# Reading a nanobody's interface with a phage connector protein

The target is a phage gp6-like head-tail connector protein from Bacillaceae: MTEQEKNDLLNDVKSYLRITWNEEDEDLSKMIDRNIAYFKTVTGSDVDFVNDGQNRQLLLDRCRYVRNHAVEEFEENFRSEIMNLQFRLYVVEETTNGTT

The starting binder is a nanobody (VHH): QVQLQESGGGLVQAGGSLRLSCAASAAISTFYMTGWYRQAPGKERAAAAAADSDGLTVAADSVKGRFTISRDNAKNTVYLQMNSLKPEDTAVYYCAAFRKLSGWISYWGQGTQVTVSS

Structure prediction before any mutation:
């Protein structure tokens, strides 16, 4: 993801959360990075949040849940969307012997 | 290790129906998701339909309303009922099982051929 794409994503997240100030930008960017890593963990692959609007909306919703201290409810409330993301990505992960 | 074995493929005329079965060597109730992928000639493997352990289902737009997934936990078997079949549904159909939400680990069957003639 380019620096411009990262900045555009930060601005989208701020707009979605109705944040009009800049003092939290570093903390919000770290939150976004952690949420991108979450989706890599649950899918086993890098997820396109730039060109896929469904993926982008799911990331924004995760950010909202983290911001509102409700992250433990995210997976249950978005099970269908997470399942659909995993299913669409055609993720194949091999169980590797001797690697941990 | 989980073994998945598909059956029920074959040749069918357009508009017809077919039911695929996937027998698992482990309790399917313990998987986060089980379902079906398909690979048409010269294409990448694509999602068809899947269900989670609570019966929540997802399906590709191309098969919605025509394909129905179901599970029989007592027989460790996942079924795909395919109705109103079209020539573009011709593919090798693979059963897949996904152990857990986090750390996405998948098991795959060897595939069963479905051929839909016009």
């Amino acid at each position: 993801m380019t620096e411009q794409e990262k900045n555009d994503l930060l601005n989208d997240v701020k707009s979605y959360l109705r944040i009009t100030w800049n003092e939290e930008d570093e903390d919000l960017s770290k939150m976004i990075d952690r949420n991108i890593a979450y989706f890599k963990t649950v899918t086993g692959s890098d997820v396109d949040f730039v060109n896929d609007g469904q993926n982008r909306q799911l990331l924004l919703d995760r950010c909202r849940y983290v911001r509102n201290h409700a992250v433990e409810e995210f997976e249950e409330n978005f099970r269908s969307e997470i399942m659909n993301l995993q299913f669409r990505l055609y993720v194949v992960e091999e169980t590797t012997n001797g690697t941990t | 290790q989980v073994q998945l074995q598909e059956s029920g493929g074959g040749l069918v005329q357009a508009g017809g129906s077919l039911r695929l079965s996937c027998a698992a060597s482990a309790a399917i109730s313990t998987f986060y998701m089980t379902g079906w992928y398909r690979q048409a000639p010269g294409k990448e493997r694509a999602a068809a339909a899947a269900a989670d352990s609570d019966g929540l289902t997802v399906a590709a737009d191309s098969v919605k309303g025509r394909f129905t997934i179901s599970r029989d936990n007592a027989k460790n078997t996942v079924y795909l009922q395919m109705n109103s079949l079209k020539p573009e549904d011709t593919a090798v159909y693979y059963c897949a099982a996904f152990r857990k939400l986090s750390g996405w680990i998948s098991y795959w069957g060897q595939g069963t051929q479905v051929t839909v003639s016009s």

The site comprises the target's helical residues Val42, Thr43, Arg79, Ser80 and Met83 through Leu89, plus loop residues Gly44 and Tyr90 through Glu93. Numbering runs sequentially along each chain rather than following an antibody scheme. Every structure and binding outcome here is computed, and nothing is measured.

All mutations are in the binder. Each mutant is built on, and compared with, the best design so far, called the reference. The first reference is the starting nanobody, which has no reliably modelled pose.

## CDR3 and a position in CDR2

What's the binding outcome of Asp54→Gly + Leu101→Met?

Prediction: no meaningful shift. Removing a CDR2 charge and exchanging one aliphatic CDR3 residue for another leaves the pose unresolved, so there are no contacts to compare. The reference stays.

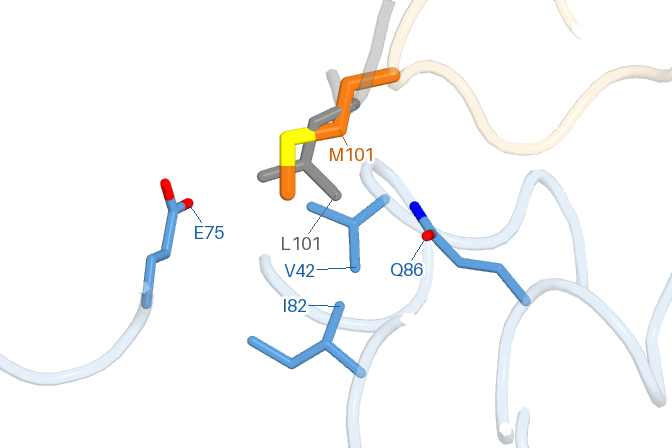
Leu101→Met near target Val42, Glu75, Ile82 and Gln86, with the old side chain gray, the new one orange and target residues blue. The close-ups each come from a single predicted structure, whose polar contacts are dashed; the description keeps to bonds found in a majority of the models.

If you tried Leu101→Phe + Trp104→Phe, what outcome would you anticipate?

Prediction: an improvement, and this mutant becomes the reference. A definite pose emerges, with Phe101 against target Val42, Glu75, Ile82 and Gln86, and Phe104 against target Val91. Both CDR3 rings find nonpolar surface, though either mutation could be responsible.

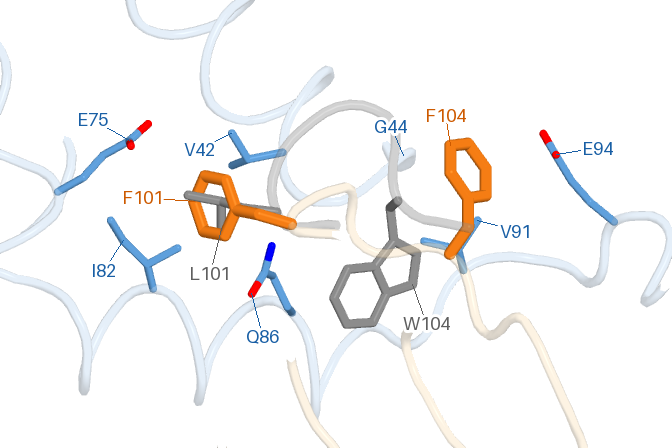
Leu101→Phe + Trp104→Phe, with target Val42, Ile82, Gln86 and Val91 among the residues shown.

Does Phe101→Thr + Gly103→Pro reduce the binder's affinity for the target?

Prediction: yes, affinity seems to decrease. The pose shifts, and Thr101 keeps none of the ring's contacts steadily. Gly103 has a backbone hydrogen bond with target Val42, whereas proline, which lacks an amide hydrogen and stiffens the loop, only grazes target Tyr90.

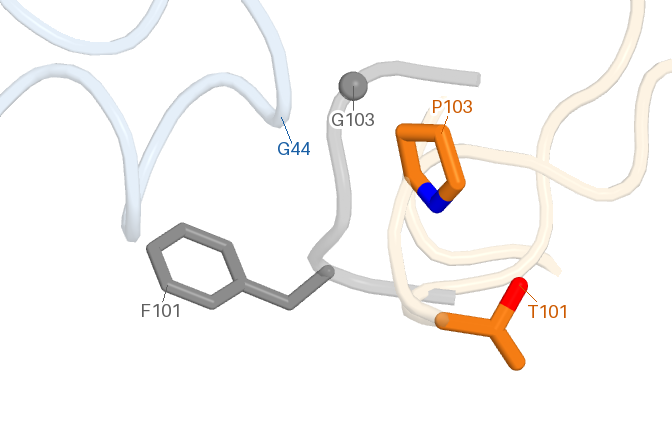
Phe101→Thr + Gly103→Pro near target Gly44, with the old binder superimposed on the new pose.

## CDR1, CDR2 and their CDR3 neighbours

What's the binding outcome of Met33→Ile + Ala51→Phe?

Prediction: a large reduction. In the reference, Met33 of CDR1 rests on target Met83 and Phe87, while Ala51 of CDR2 just brushes Met83. The mutant has no dependable pose. Branching at 33 or bulk at 51 may spoil the fit against this helix.

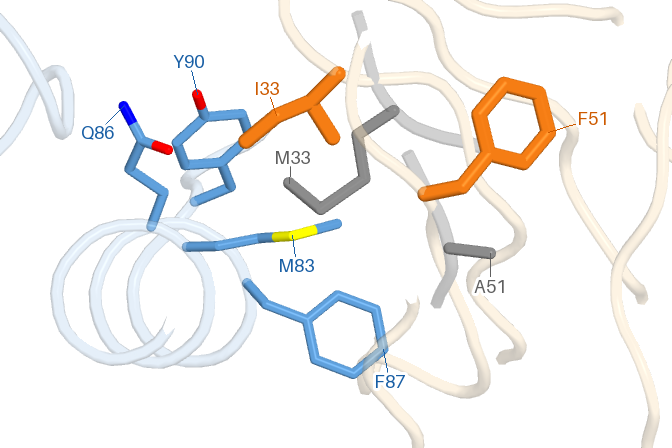
Met33→Ile + Ala51→Phe beside target Met83, Gln86, Phe87 and Tyr90.

Suppose you try Met33→Arg + Phe104→Tyr: what would you expect?

Prediction: a decline. Met33 covers target Met83 and Phe87, and Phe104 covers target Val91. Bringing a charge and a hydroxyl to these greasy contacts plausibly makes them harder to bury, and the pose becomes uncertain.

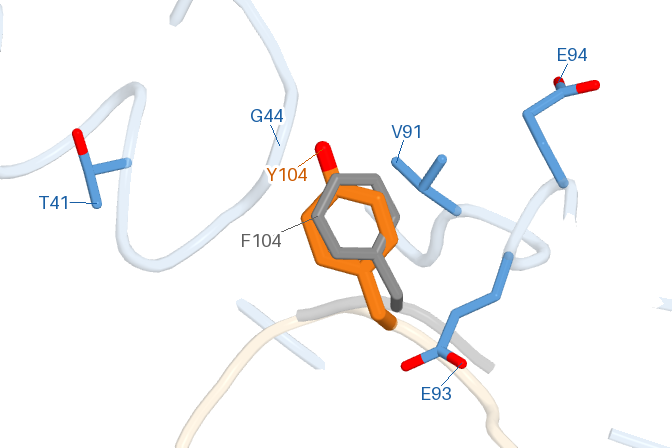
Phe104→Tyr with target Thr41, Gly44, Val91, Glu93 and Glu94.

Does Tyr32→Gln + Arg99→Thr weaken binding?

Prediction: yes, it appears to, and no clear pose remains. Tyr32 in CDR1 both packs against and hydrogen-bonds to target Gln86; glutamine can hydrogen-bond but offers no ring. Arg99 in CDR3 has no lasting target contact, which makes Tyr32 the likelier cause, although Arg99 could support the loop.

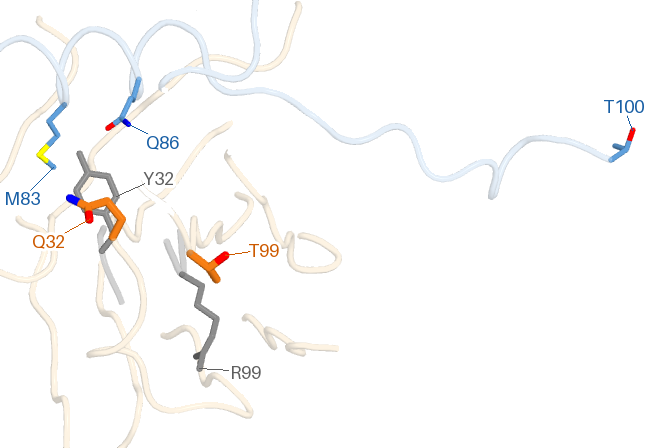
Tyr32→Gln + Arg99→Thr with target Met83, Gln86 and Thr100.

What does Asp54→Glu + Gly103→Val do to binding?

Prediction: a reduction. Asp54 forms a salt bridge with target Arg79, which the longer Glu54 hardly touches despite carrying the same charge. Val103 loses glycine's backbone bond with target Val42, and the binder's framework Tyr37 comes off target Tyr90. Charge placement and loop shape may both matter.

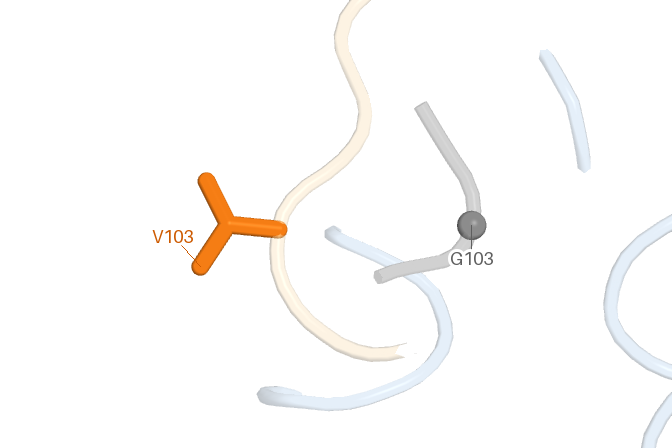
Gly103→Val, with the old binder superimposed on the new pose and no target residue near enough to draw.

If you tried Ala50→Leu + Gly103→Tyr, what would you anticipate?

Prediction: a steep decline, with no trustworthy pose. Ala50 in CDR2 already reaches target Phe87 with just a methyl group, and Gly103 lies backbone to backbone with target Val42. Such close approaches probably leave little room for large side chains.

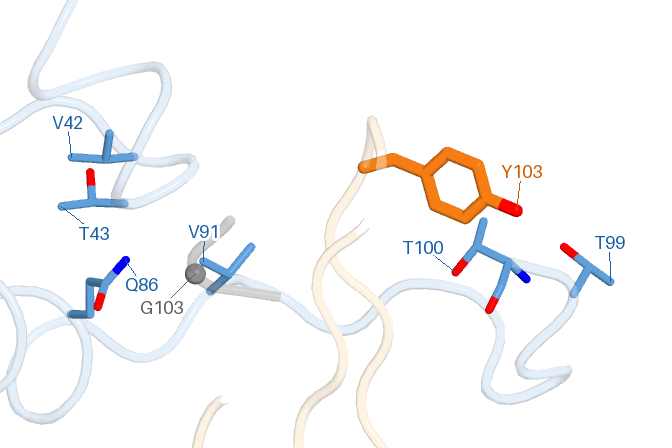
Gly103→Tyr superimposed on the reference pose, near target Val42, Thr43, Gln86 and Val91.

Does Met33→Leu + Val58→His lower affinity?

Prediction: yes, it seems to fall sharply, and the pose is no longer defined. Val58 in CDR2 lies against target Met83, Asn84 and Phe87, sharing Met83 and Phe87 with the binder's Met33. Histidine is larger and more polar, and leucine is branched, so both could disturb this patch.

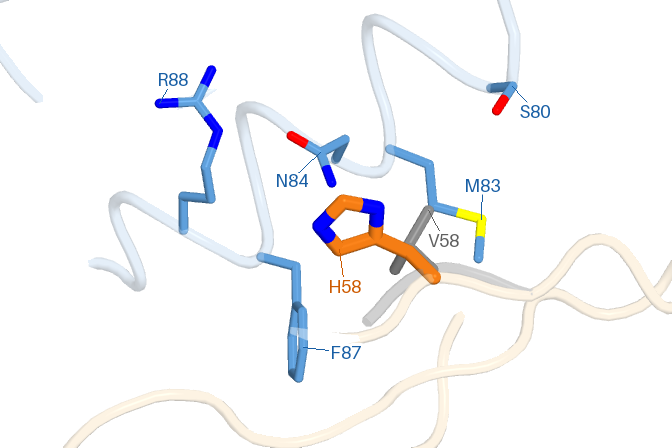
Val58→His superimposed on the reference pose, with target Ser80, Met83, Asn84, Phe87 and Arg88.

## CDR3 and the contacts along the helix

What's the binding outcome of Phe101→Leu + Ser102→Arg?

Prediction: a reduction. Position 101 returns to its starting residue, giving up the ring that lies on target Val42, Glu75, Ile82 and Gln86. Ser102 skims target Thr41 through Gly44 and Gln86, where arginine may be too long. The mutant's pose is too uncertain to show which matters.

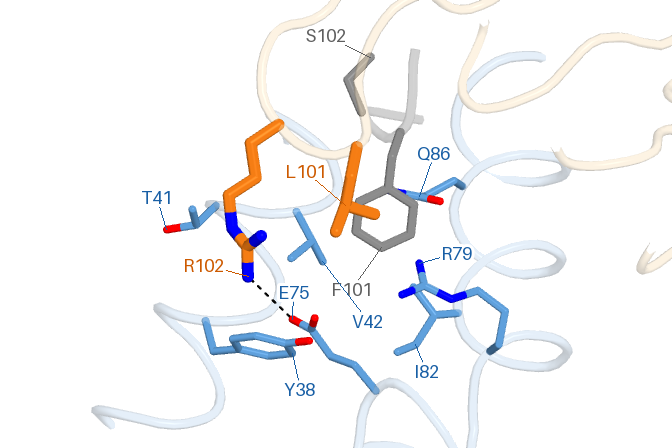
Phe101→Leu + Ser102→Arg, with target Thr41, Val42, Glu75, Ile82 and Gln86 among the residues shown.

What would you expect from Gly103→Ser + Ile105→Val?

Prediction: a large improvement, and both mutations enter the reference. Position 103 trades its backbone bond with target Val42 for backbone bonds with target Thr43 and Val91. Ser103 also hydrogen-bonds to the target's Gln86 backbone and packs against Thr43, Gln86 and Tyr90.

Val105 keeps isoleucine's contact with target Tyr90 and adds a backbone bond with Val91. A small hydroxyl side chain and a trimmed neighbour seem to let CDR3 settle along the target's main chain, though their shares cannot be separated.

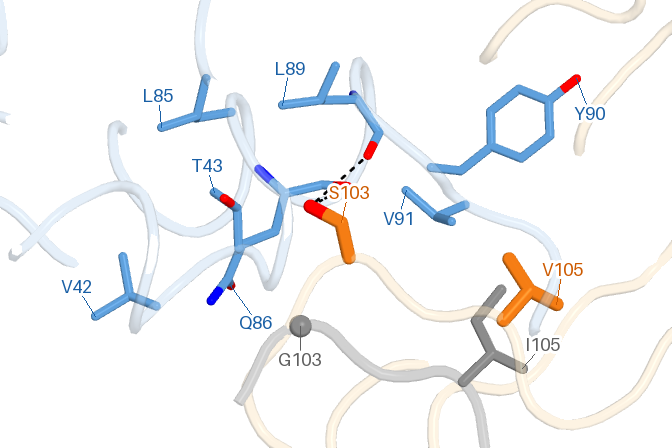
Gly103→Ser + Ile105→Val among target Val42, Thr43, Leu85, Gln86, Leu89, Tyr90 and Val91.

Does Phe98→Asn + Ser102→Arg reduce affinity?

Prediction: yes, it seems to drop greatly, leaving no convincing pose. Phe98 in CDR3 packs against target Phe87, an aromatic pairing that small, polar asparagine cannot reproduce. Arginine again replaces a serine that lightly touches target Val42, Thr43 and Gln86, and may crowd them.

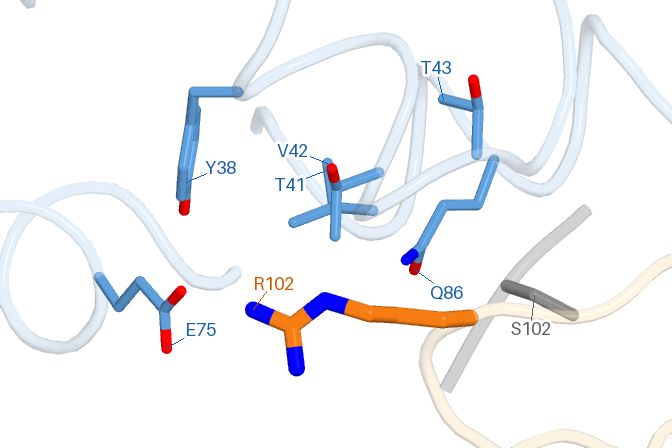
Ser102→Arg superimposed on the reference pose, near target Thr41, Val42, Thr43 and Gln86.

What's the binding outcome of Ala50→Met + Val58→Trp?

Prediction: a large reduction. Ala50 and Val58 both contact target Phe87, with Val58 also meeting Met83 and Asn84. The replacements are hydrophobic but much bigger, and the model cannot place the mutant with confidence. This suggests that the patch needs a close fit as well as nonpolar chemistry.

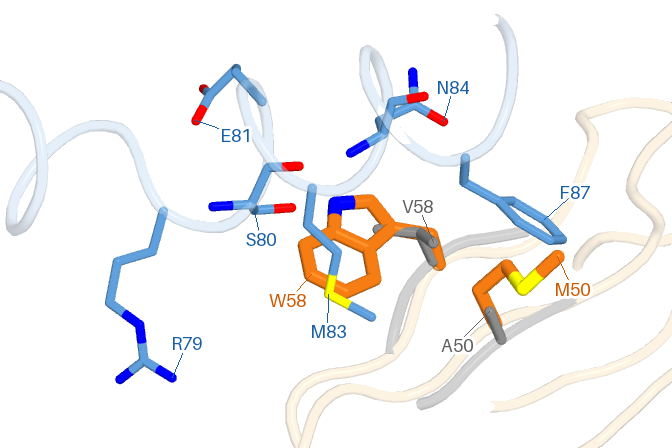
Ala50→Met + Val58→Trp superimposed on the reference pose, near target Ser80, Met83, Asn84 and Phe87.

If you tried Met33→Leu + Ser102→Phe, what outcome would you anticipate?

Prediction: a marked decline. Leu33 keeps target Phe87 but misses Met83. Phe102 packs against target Thr41 and Val42 more than serine does, yet Ser103 loses its bonds to the target's Thr43 and Gln86 backbones. Phe101 swaps packing on Gln86 for a hydrogen bond through its own backbone. The added contacts apparently do not repay these losses.

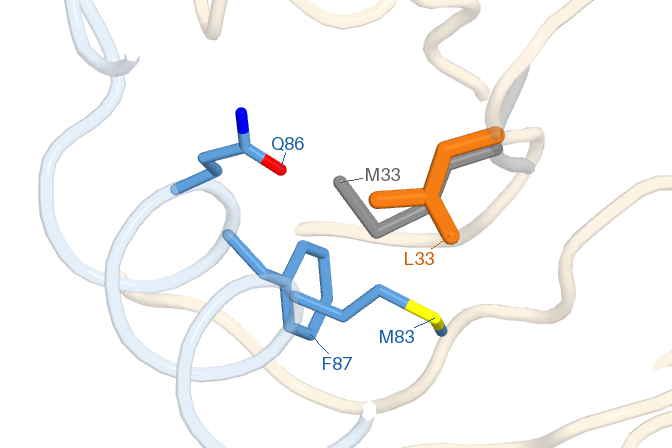
Met33→Leu beside target Met83, Gln86 and Phe87.

## Position 101 and the residues facing Met83 and Gln86

Does Ala51→Gly + Phe101→Arg weaken binding?

Prediction: no, affinity seems to increase, and this mutant becomes the reference. Gly51 grazes target Met83 just as alanine does. Arg101 only brushes target Val42 and Gln86, where phenylalanine packs against both and Ile82. The contacts do not explain the gain, but they imply that a ring at 101 is dispensable here.

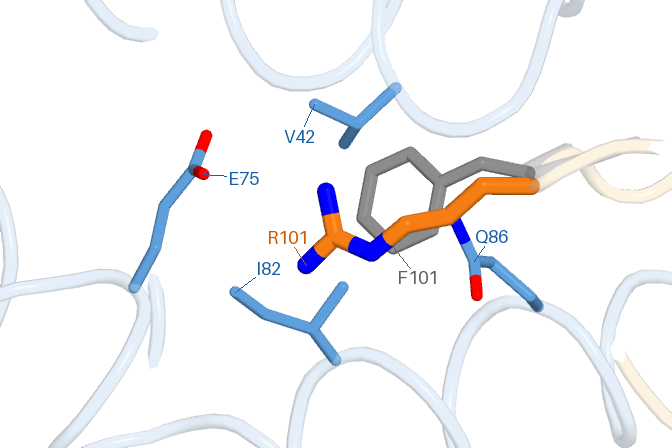
Phe101→Arg with target Val42, Glu75, Ile82 and Gln86.

What does Arg101→Thr + Ser103→Gly do to binding?

Prediction: a large reduction. Thr101 gains a hydrogen bond from its backbone to target Gln86. Gly103 keeps the backbone bond with target Val91 but loses serine's bonds to Thr43 and Gln86 and its packing on Thr43, Gln86 and Leu89. The binder's Arg45 backbone also lets go of target Tyr90. Losing the serine is the likely, though unisolated, cause.

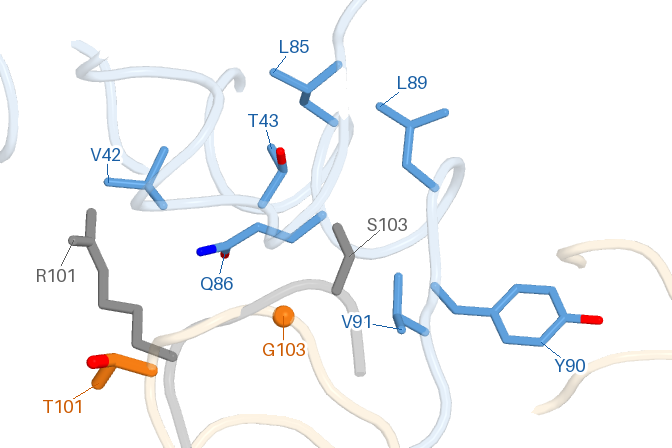
Arg101→Thr + Ser103→Gly, with target Val42, Thr43, Gln86, Leu89 and Val91 among the residues shown.

Suppose you try Arg101→Trp + Ser103→Met: what would you expect?

Prediction: a steep decline. Trp101 packs against target Val42, Glu75 and Ile82, and Met103 against Val42, Thr43 and Gln86. Position 103 retains its backbone bond with target Val91 but not the bonds to Thr43 and Gln86, and the binder's Phe104 leaves target Gly44. Hydrophobic bulk seems a poor substitute for serine's hydrogen bonding.

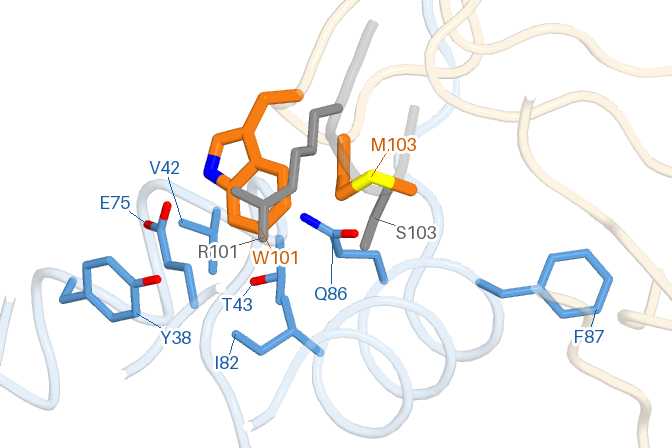
Arg101→Trp + Ser103→Met, with target Val42, Thr43, Glu75, Ile82 and Gln86 among the residues shown.

Does Tyr32→Leu + Met33→Phe reduce the binder's affinity?

Prediction: yes, it seems to decrease substantially. Leu32 loses tyrosine's hydrogen bond and scarcely meets target Gln86. Phe33 reaches target Gln86 and Tyr90 as well as Met83 and Phe87, but the pose moves. The binder's Tyr37 slides from target Tyr90 to Val91, while its Phe98 picks up Tyr90 and its Phe104 picks up Val42. Backbone bonds from binder Arg45 to Tyr90 and binder Ser103 to Thr43 disappear, so the new packing probably comes at the cost of alignment.

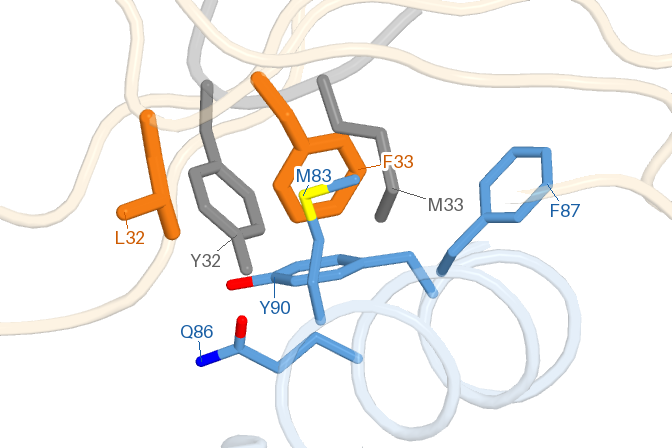
Tyr32→Leu + Met33→Phe beside target Met83, Gln86, Phe87 and Tyr90.

## The whole interface

The best design carries Ala51→Gly + Leu101→Arg + Gly103→Ser + Trp104→Phe + Ile105→Val. It has a confidently modelled interface and is predicted to bind far better than the starting nanobody.

Its sequence is: QVQLQESGGGLVQAGGSLRLSCAASAAISTFYMTGWYRQAPGKERAAAAAGDSDGLTVAADSVKGRFTISRDNAKNTVYLQMNSLKPEDTAVYYCAAFRKRSSFVSYWGQGTQVTVSS

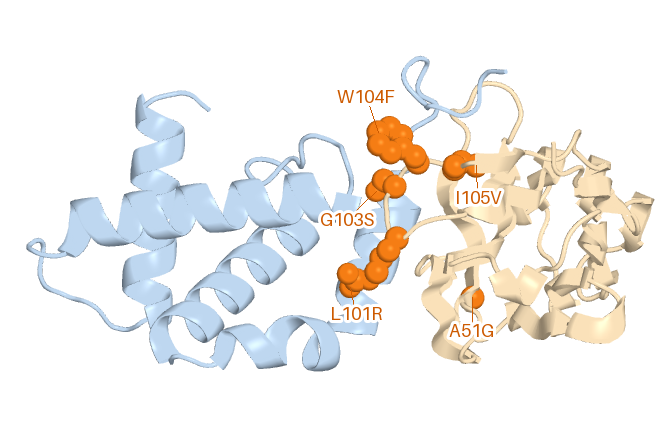
The final complex, with the target pale blue, the binder pale orange and side chains that differ from the start as orange spheres.

Because the mutations come in pairs, preferences at single positions remain inferences. Around target Met83 and Phe87, the predictions favor closely fitted nonpolar side chains: the binder's flexible Met33, small Ala50, compact Val58 and aromatic Phe98, supported by Tyr37, Ala47 and Leu56. At the edges of this patch, they favor Tyr32 hydrogen-bonding to target Gln86, and the short acids Asp52 and Asp54 pairing with target Arg79.

In CDR3, the predictions favor a small hydrogen-bonding serine at 103, linking target Thr43, Gln86 and Val91. Beside it, Phe104 covers target Gly44, Val91 and Glu93, while Val105 packs on Tyr90 and pairs its backbone with Val91. The binder's framework Tyr37, Arg45 and Trp108 also engage Tyr90. Position 101 need not pack tightly and accepts arginine.

The predictions disfavor mutants with extra bulk at 50, 51, 58 or 102, replacements for Tyr32, Met33 or Phe98, a longer acid at 54, or a rigid, branched or large residue at 103. Above all, they weigh against adding packing at the expense of the hydrogen bonds between CDR3 and the target's backbone.